Scientist: The target is a GCN5-related N-acetyltransferase from Cyanophyceae: MQIQFCDDPDKIDLATLQNLFNLCAFWAEGRSQDGLAIAIANSNPVITVWEGERLIGFSRATTDCVYRATIWDVVVHPEYRGIGLGSTLVETMLAHPRLCNVERVYLMTTYQQNFYKQIGFQENQTTTMVIYNHDFPQHHIATQELIINNQETI

The starting minibinder is: EVPGAEGRRDPATGHMEITVDAPNSPESAAAAVAMQYQLLPPDLSPEARRALRRRLERLERKAAR

This is the structural model for those sequences.
């Protein structure tokens, strides 16, 4: 089995990515293709994972390349889980030239703390603060929190 | 030169593609990162190169267990 990792966002078909999110990212279900295009345009690196022409994984990061980065939206196709692709994807993200020497790299997870600890992440000593946009056109946060609590998988 | 991985950097865009042969092992992550190290842009800072080398060494130790 040969698996390709690619950091060229221009290779992404938005409909295919949308389907991947709907299959495996209950916390991101119902994202529009236009919203995904904007999020990708404002993210670097963006890494996709392929078996042949099949998109089987995705992640994106936002960063100033010096002090702070956040890894977002780590997803692996359900048929390819449990075989180390999630770990390889995150390690490939962390090794990217835009991330490899950043002072702190963050992510958020509800249920996958042990997975990320094995890669080298530590639980943050501080808490996060959030303001919700209740007018956002997708599902409200409360609905997605219920889904997230049961279905975060990598 | 990296066993179990091949890769290239597109000269027009600077983007990279890395292919690994392994399905599900610590070797896959080490191979992917080793190929990234080999493909680093020529003007990456010495500090960033060292940081990536340390990460690669850590992954190689995990793979060798």
């Amino acid at each position: 089995m040969q698996i390709q990792f690619c950091d060229d966002p221009d290779k992404i078909d938005l409909a295919t990515l949308q389907n991947l999110f709907n299959l495996c990212a209950f916390w991101a279900e119902g994202r529009s293709q236009d919203g995904l295009a904007i999020a990708i345009a404002n993210s670097n690196p963006v890494i996709t994972v392929w078996e042949g022409e099949r998109l089987i994984g995705f992640s994106r990061a936002t960063t100033d390349c010096v002090y702070r980065a956040t890894i977002w939206d780590v997803v692996v196709h359900p048929e390819y889980r449990g075989i180390g692709l999630g770990s390889t994807l995150v390690e490939t993200m962390l090794a990217h030239p835009r991330l490899c020497n950043v002072e702190r790299v963050y992510l958020m997870t509800t249920y996958q703390q042990n997975f990320y600890k094995q890669i080298g992440f530590q639980e943050n000593q501080t808490t996060t603060m959030v303001i919700y946009n209740h007018d956002f056109p997708q599902h409200h946060i409360a609905t997605q929190e219920l889904i997230i609590n049961n279905q975060e998988t990598i | 030169e990296v066993p179990g991985a091949e890769g290239r950097r597109d000269p027009a865009t600077g983007h990279m593609e890395i292919t690994v042969d392994a399905p599900n092992s610590p070797e896959s992550a080490a191979a992917a990162v080793a190929m990234q190290y080999q493909l680093l842009p020529p003007d990456l800072s010495p500090e960033a190169r060292r940081a990536l080398r340390r990460r690669l060494e850590r992954l190689e130790r995990k793979a060798a267990r």

Colleague: All structures and binding effects here are computed estimates, untested by experiment.

Scientist: What is D21H+P41I predicted to do to binding?

Colleague: It leaves binding about unchanged, so the start remains our reference, the best design so far. On the binder's second strand, His21 keeps the aspartate's hydrogen bond to target Gln2 and adds some packing. Binder loop position 41 makes no steady contact as proline or isoleucine.

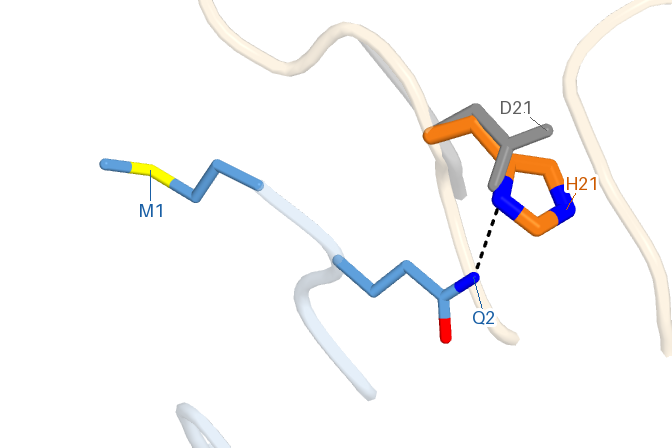
D21H beside target Met1 and Gln2, with the old side chain gray, the new one orange and target residues blue. Each close-up shows one of several predicted models, with close polar atoms joined by dashes; only those that persist from model to model count as bonds in the text.

Scientist: Is H15R+A51S an upgrade or a downgrade?

Colleague: A predicted downgrade. On the second strand, binder His15 hydrogen-bonds to both the backbone and side chain of target Asp7. Arginine reaches target Pro9 but loses the side-chain bond. Ser51, in the binder's second helix, adds a bond to target Cys100's backbone. The lost bond may outweigh these gains, though neither mutation is isolated.

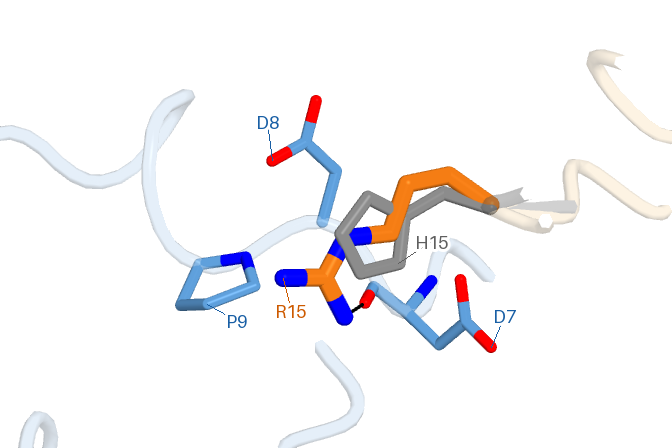
H15R beside target Asp7, Asp8 and Pro9.

Scientist: Does E17R sacrifice binding strength?

Colleague: No, predicted strength is preserved. Binder Glu17, on the second strand, rests against target Cys6 and forms a salt bridge with Lys11. Arginine puts a like charge near that lysine but hydrogen-bonds to target Gln4, which may compensate.

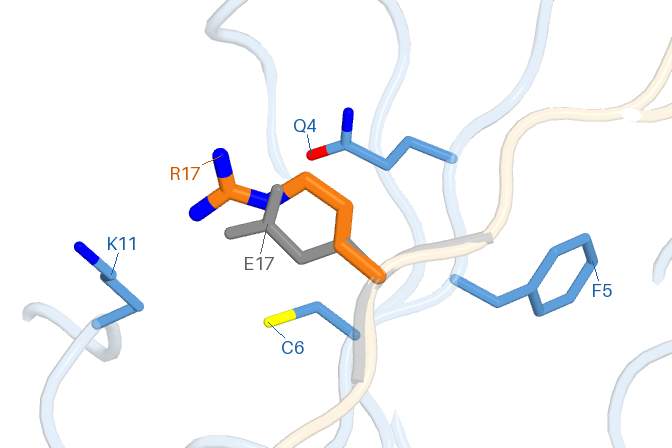
E17R with target Gln4, Cys6 and Lys11.

Scientist: Can you tell me whether E17D+R55E damages the interface?

Colleague: Yes, predicted binding suffers badly, and the binder cannot be placed reliably. In the reference, Arg55 on the second helix forms a salt bridge with target Glu91 and lies against Leu94 and Ala95. Glutamate there would plausibly repel Glu91, while shortening binder Glu17 could strain its bridge to target Lys11.

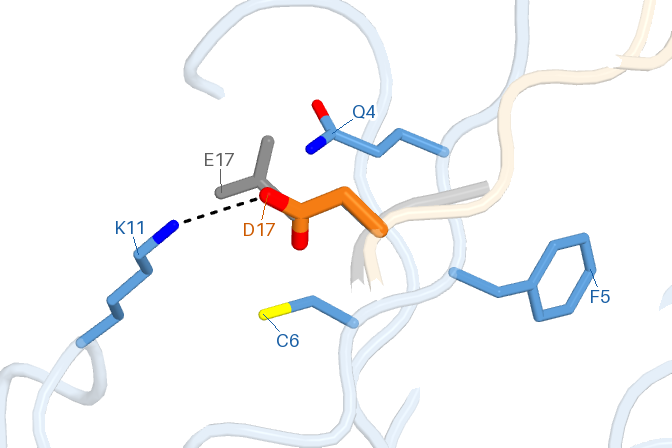
E17D with target Gln4, Cys6 and Lys11.

Scientist: Is the D21L design a weaker or stronger partner?

Colleague: Apparently neither, by prediction. Binder Leu21 trades the hydrogen bond to target Gln2 for packing against it. With histidine also tolerated, this position seems undemanding.

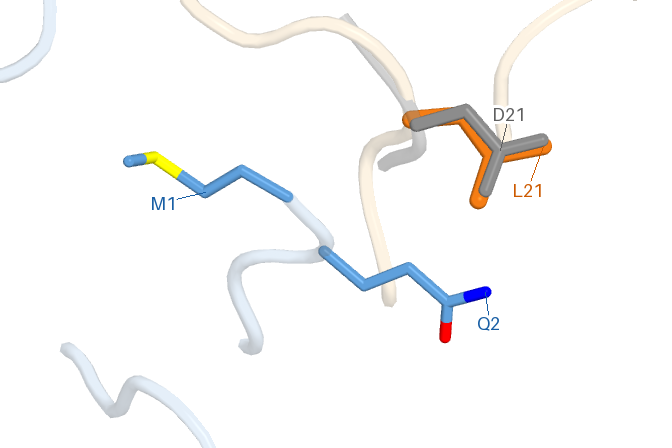
D21L near target Met1 and Gln2.

Scientist: Explain what M16Y+A22Y does to binding.

Colleague: It leaves predicted binding much the same. Both sit on the binder's second strand. Tyr16 keeps methionine's backbone bonds to target Asp7 and reaches His96. Where Ala22 only grazes target Met1, Tyr22 pairs with its backbone, contacts target Ile3, Ile83 and Leu85, and hydrogen-bonds to Thr88. The contacts don't explain why this brings no gain.

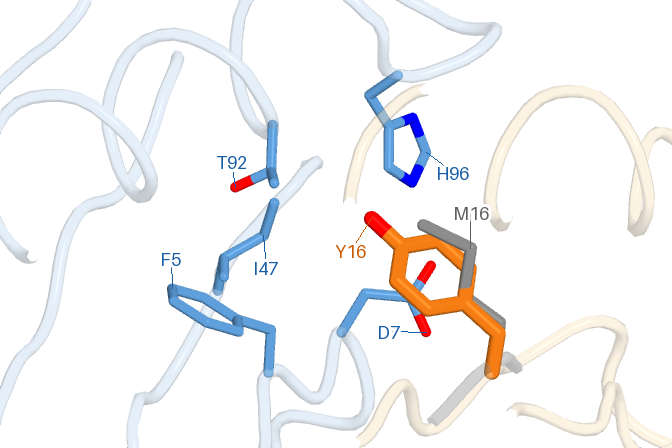
M16Y among target Phe5, Asp7, Thr92 and His96.

Scientist: For binding, is E17G+R55V an upgrade or a downgrade?

Colleague: A large predicted downgrade, with no dependable bound arrangement. Glycine and valine cannot make the binder's salt bridges to target Lys11 and Glu91, and glycine may loosen the strand. Since E17R gives up the first bridge harmlessly, I suspect the loss of Arg55, although it never changes alone.

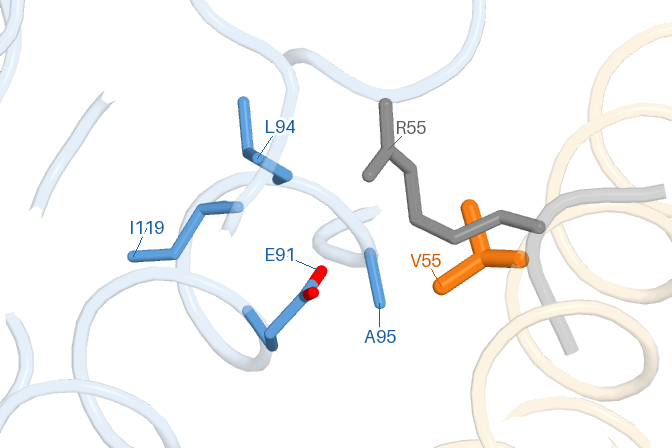
R55V with target Glu91, Leu94, Ala95 and Ile119.

Scientist: Does I18R+T19S cost binding strength?

Colleague: Yes, predicted strength falls sharply, and the binder's placement becomes uncertain. In the reference's second strand, Ile18 pairs backbone to backbone with target Phe5, and Thr19 touches target Gln2. Both are beta-branched residues, which favor strands, so replacing them may disturb the pairing. A charge near Phe5 may also fit poorly.

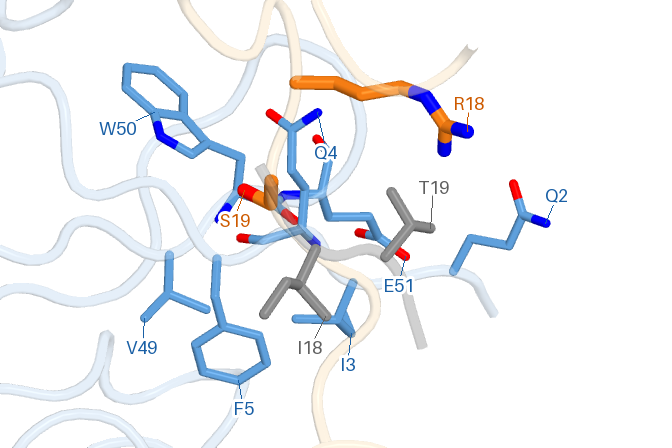
I18R+T19S laid onto the earlier design's pose, near target Gln2, Ile3, Gln4 and Phe5.

Scientist: Would V33M+L52Y damage the interface?

Colleague: Yes, binding is expected to suffer greatly, and no convincing complex emerges. Val33, on the binder's first helix, meets target Glu91 and Ala95, and Leu52, on its second, also meets Ala95. Larger side chains probably crowd this close approach to the target helix, though either could be responsible.

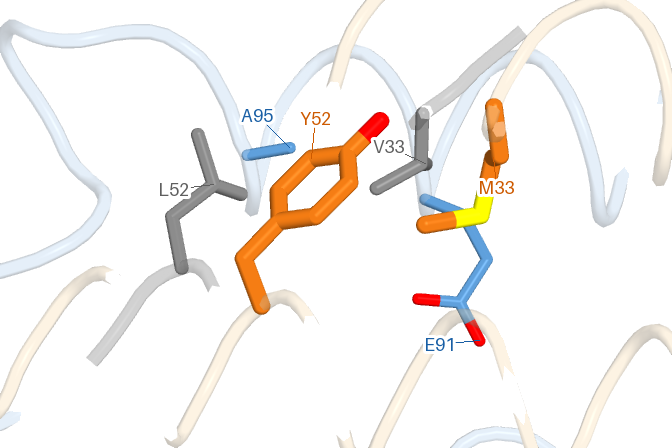
V33M+L52Y beside target Glu91 and Ala95.

Scientist: Does E6R make a weaker or stronger partner?

Colleague: Stronger, the prediction suggests, and it becomes the reference. Glu6, on the binder's first strand, has no lasting target contact. Arginine hydrogen-bonds to target Gln2, presumably because its longer side chain brings donors within reach of the amide.

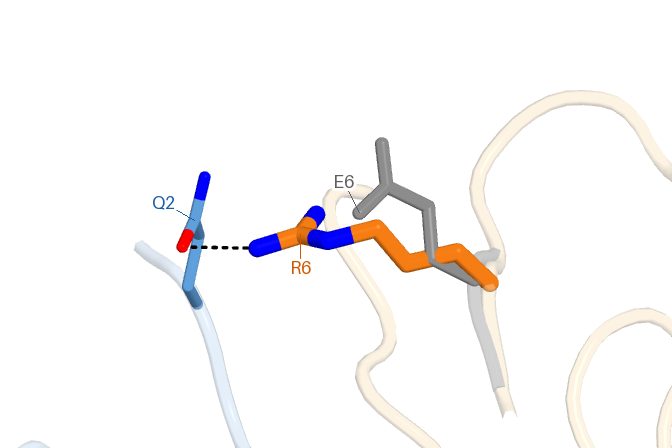
E6R beside target Gln2.

Scientist: With Arg6 in place, what does P26R+E27I do?

Colleague: It enhances predicted binding, and both mutations carry forward. Neither original binder loop residue steadily engages the target. Ile27 now nestles among target Ile3, Ile83, Leu85 and Thr88 and pairs with Ile83's backbone, while Arg26 skims the target's Gly82 loop. Binder Ala22 also gains backbone pairing with target Met1, though binder Asp21 loses its bond to Gln2. Covering that largely hydrophobic patch probably helps, but the mutations' shares aren't separable.

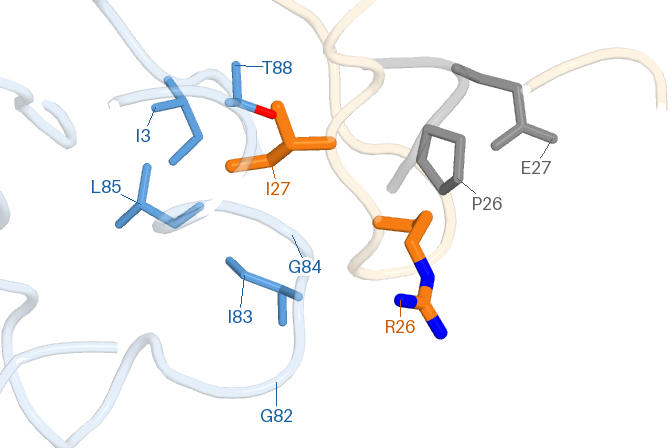
P26R+E27I, with the old binder laid onto the new pose, near target Ile3, Gly82, Ile83, Leu85 and Thr88.

Scientist: Is H15R+M16N a step up or down from that reference?

Colleague: A long step down in predicted binding. Binder Arg15 again loses histidine's bond to the side chain of target Asp7, while Asn16 keeps the backbone bonds. Two setbacks involving H15R suggest histidine fits better, but the contacts don't explain why this one is larger.

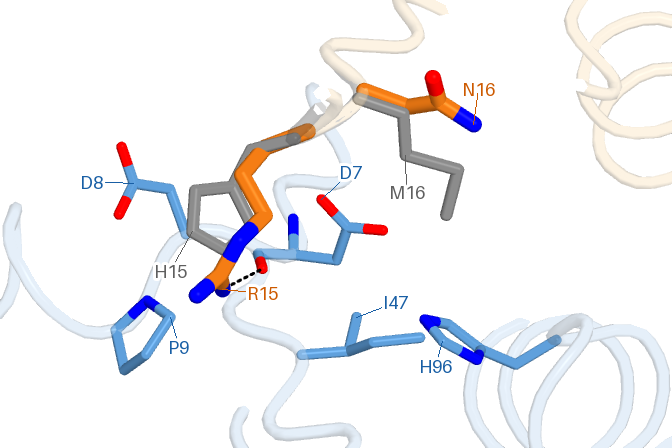
H15R+M16N with target Asp7, Asp8, Pro9 and His96.

Scientist: Does S25G+L52V sacrifice strength?

Colleague: No, predicted strength improves, making this the reference. Binder loop position 25 only brushes target Met1 and Ile83 either way. Val52 keeps leucine's contact with target Ala95 and adds Cys100. Elsewhere, binder Ala29 gains a backbone bond to target Thr88, while binder Val33 and Ala51 lose some packing. Smaller residues may let the binder settle differently, though neither mutation earns sole credit.

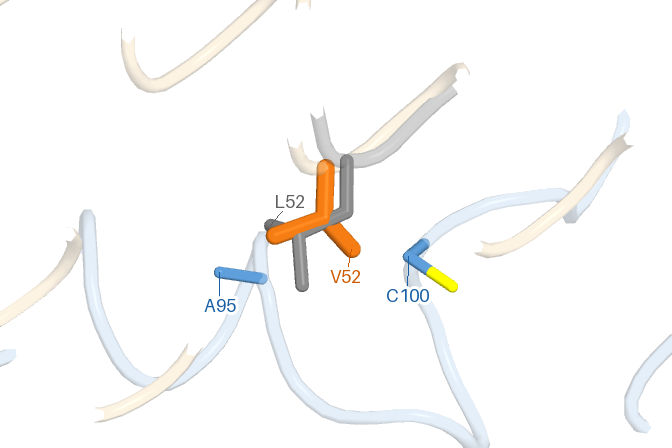
L52V beside target Ala95 and Cys100.

Scientist: Can you say whether R6S+G25M harms the interface?

Colleague: Predicted binding holds, and the reference stays. Binder Ser6 loses arginine's bond to target Gln2, but binder Asp21 regains its own, and Met25 lies more fully against target Met1 and Ile83 than glycine does. These changes may cancel.

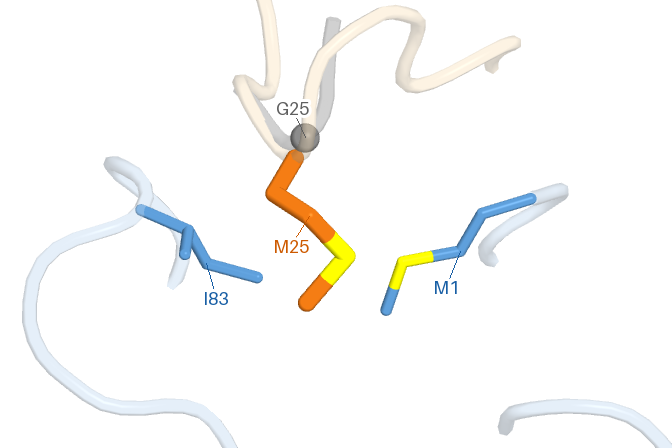
G25M near target Met1 and Ile83.

Scientist: Is the M16E design a weaker or stronger partner?

Colleague: Neither, as modeled. Binder Glu16 gives up methionine's packing against target Asp7 and brings a like charge close, yet its backbone bonds persist. Those may matter more than the side chain.

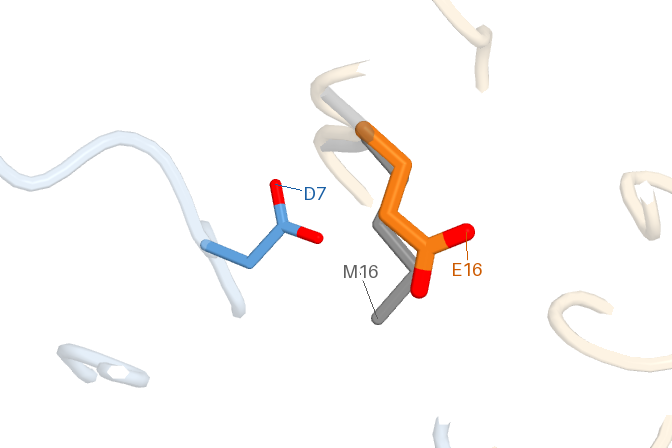
M16E beside target Asp7.

Scientist: What does M16K+L44Y do to binding?

Colleague: It severely impairs predicted binding. Binder Lys16 keeps the backbone bonds and adds a salt bridge to target Asp7, and Tyr44, in a binder loop, touches target Pro97 as leucine does. However, binder Gln36 and Pro41 lose their packing against target Thr92 and Pro97, respectively, while other contacts form. The bulky tyrosine might shift this region, but the cause is unresolved. A new salt bridge evidently guarantees nothing.

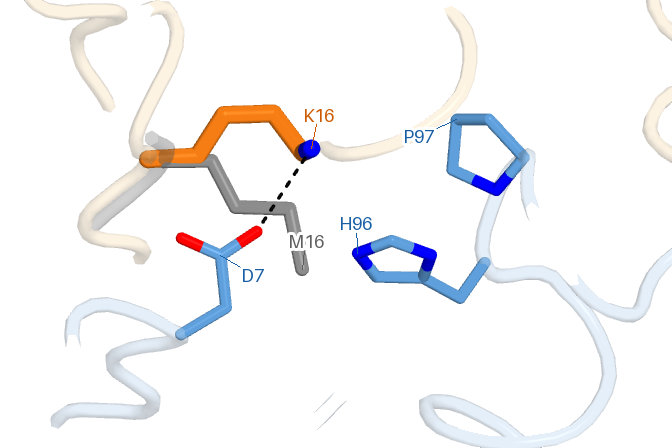
M16K with target Asp7, His96 and Pro97.

Scientist: Is I18F an upgrade or a downgrade?

Colleague: A sideways move in predicted binding, so it isn't kept. Binder Phe18 retains backbone pairing with target Phe5 and adds packing against Phe5 and Thr92. Meanwhile, binder Met16 and Ile27 lose packing against target Asp7 and Ile83, respectively, perhaps offsetting that.

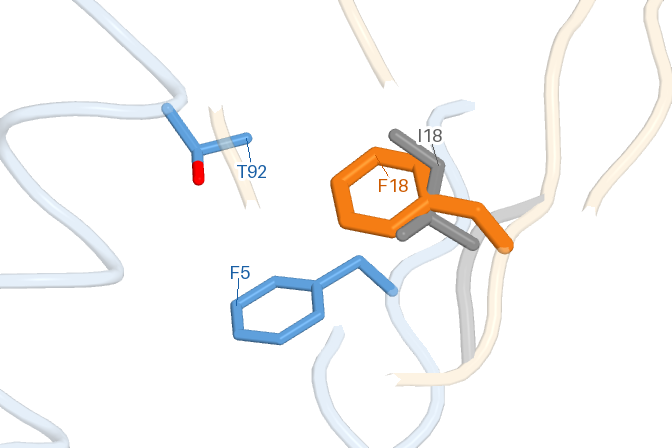
I18F beside target Phe5 and Thr92.

Scientist: Which design is best overall?

Colleague: The one carrying E6R+S25G+P26R+E27I+L52V, predicted to bind far better than the start, with a confidently modeled interface: EVPGARGRRDPATGHMEITVDAPNGRISAAAAVAMQYQLLPPDLSPEARRAVRRRLERLERKAAR

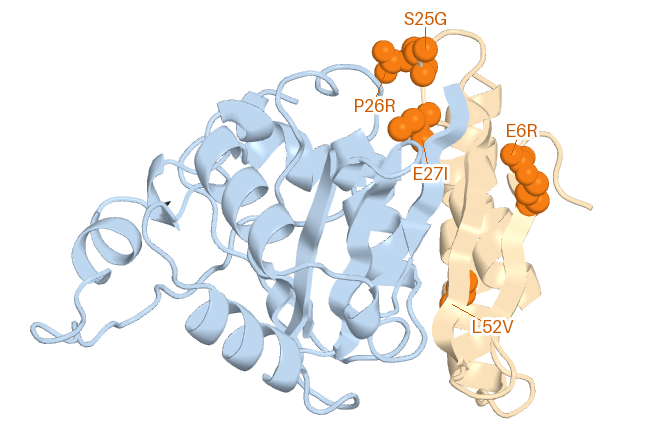
The whole final complex, with the target pale blue, the binder pale orange and side chains that differ from the start as orange spheres.

Scientist: So what does this target want from a binder?

Colleague: The predictions favor a strand whose backbone at binder positions 16, 18, 20 and 22 pairs with target Asp7, Phe5, Ile3 and Met1. Around it, they favor His15 for bonding to target Asp7, a hydrophobic residue at 18, and a long donor such as Arg6 for target Gln2. Binder positions 16, 17 and 21 tolerate some variety. In the following loop, they favor Gly25 and Arg26 together with hydrophobic Ile27, which covers the target's Ile3, Ile83 and Leu85 patch.

On the binder's helices, they favor compact side chains at 29, 33 and 52, Gln36 bonding to target Thr92's backbone, and positive Arg55 opposite target Glu91. The things to avoid all come from paired mutations, so each is tentative: replacing Arg55, enlarging 33 and 52 together, putting arginine at 15 or 18, and combining Lys16 with Tyr44.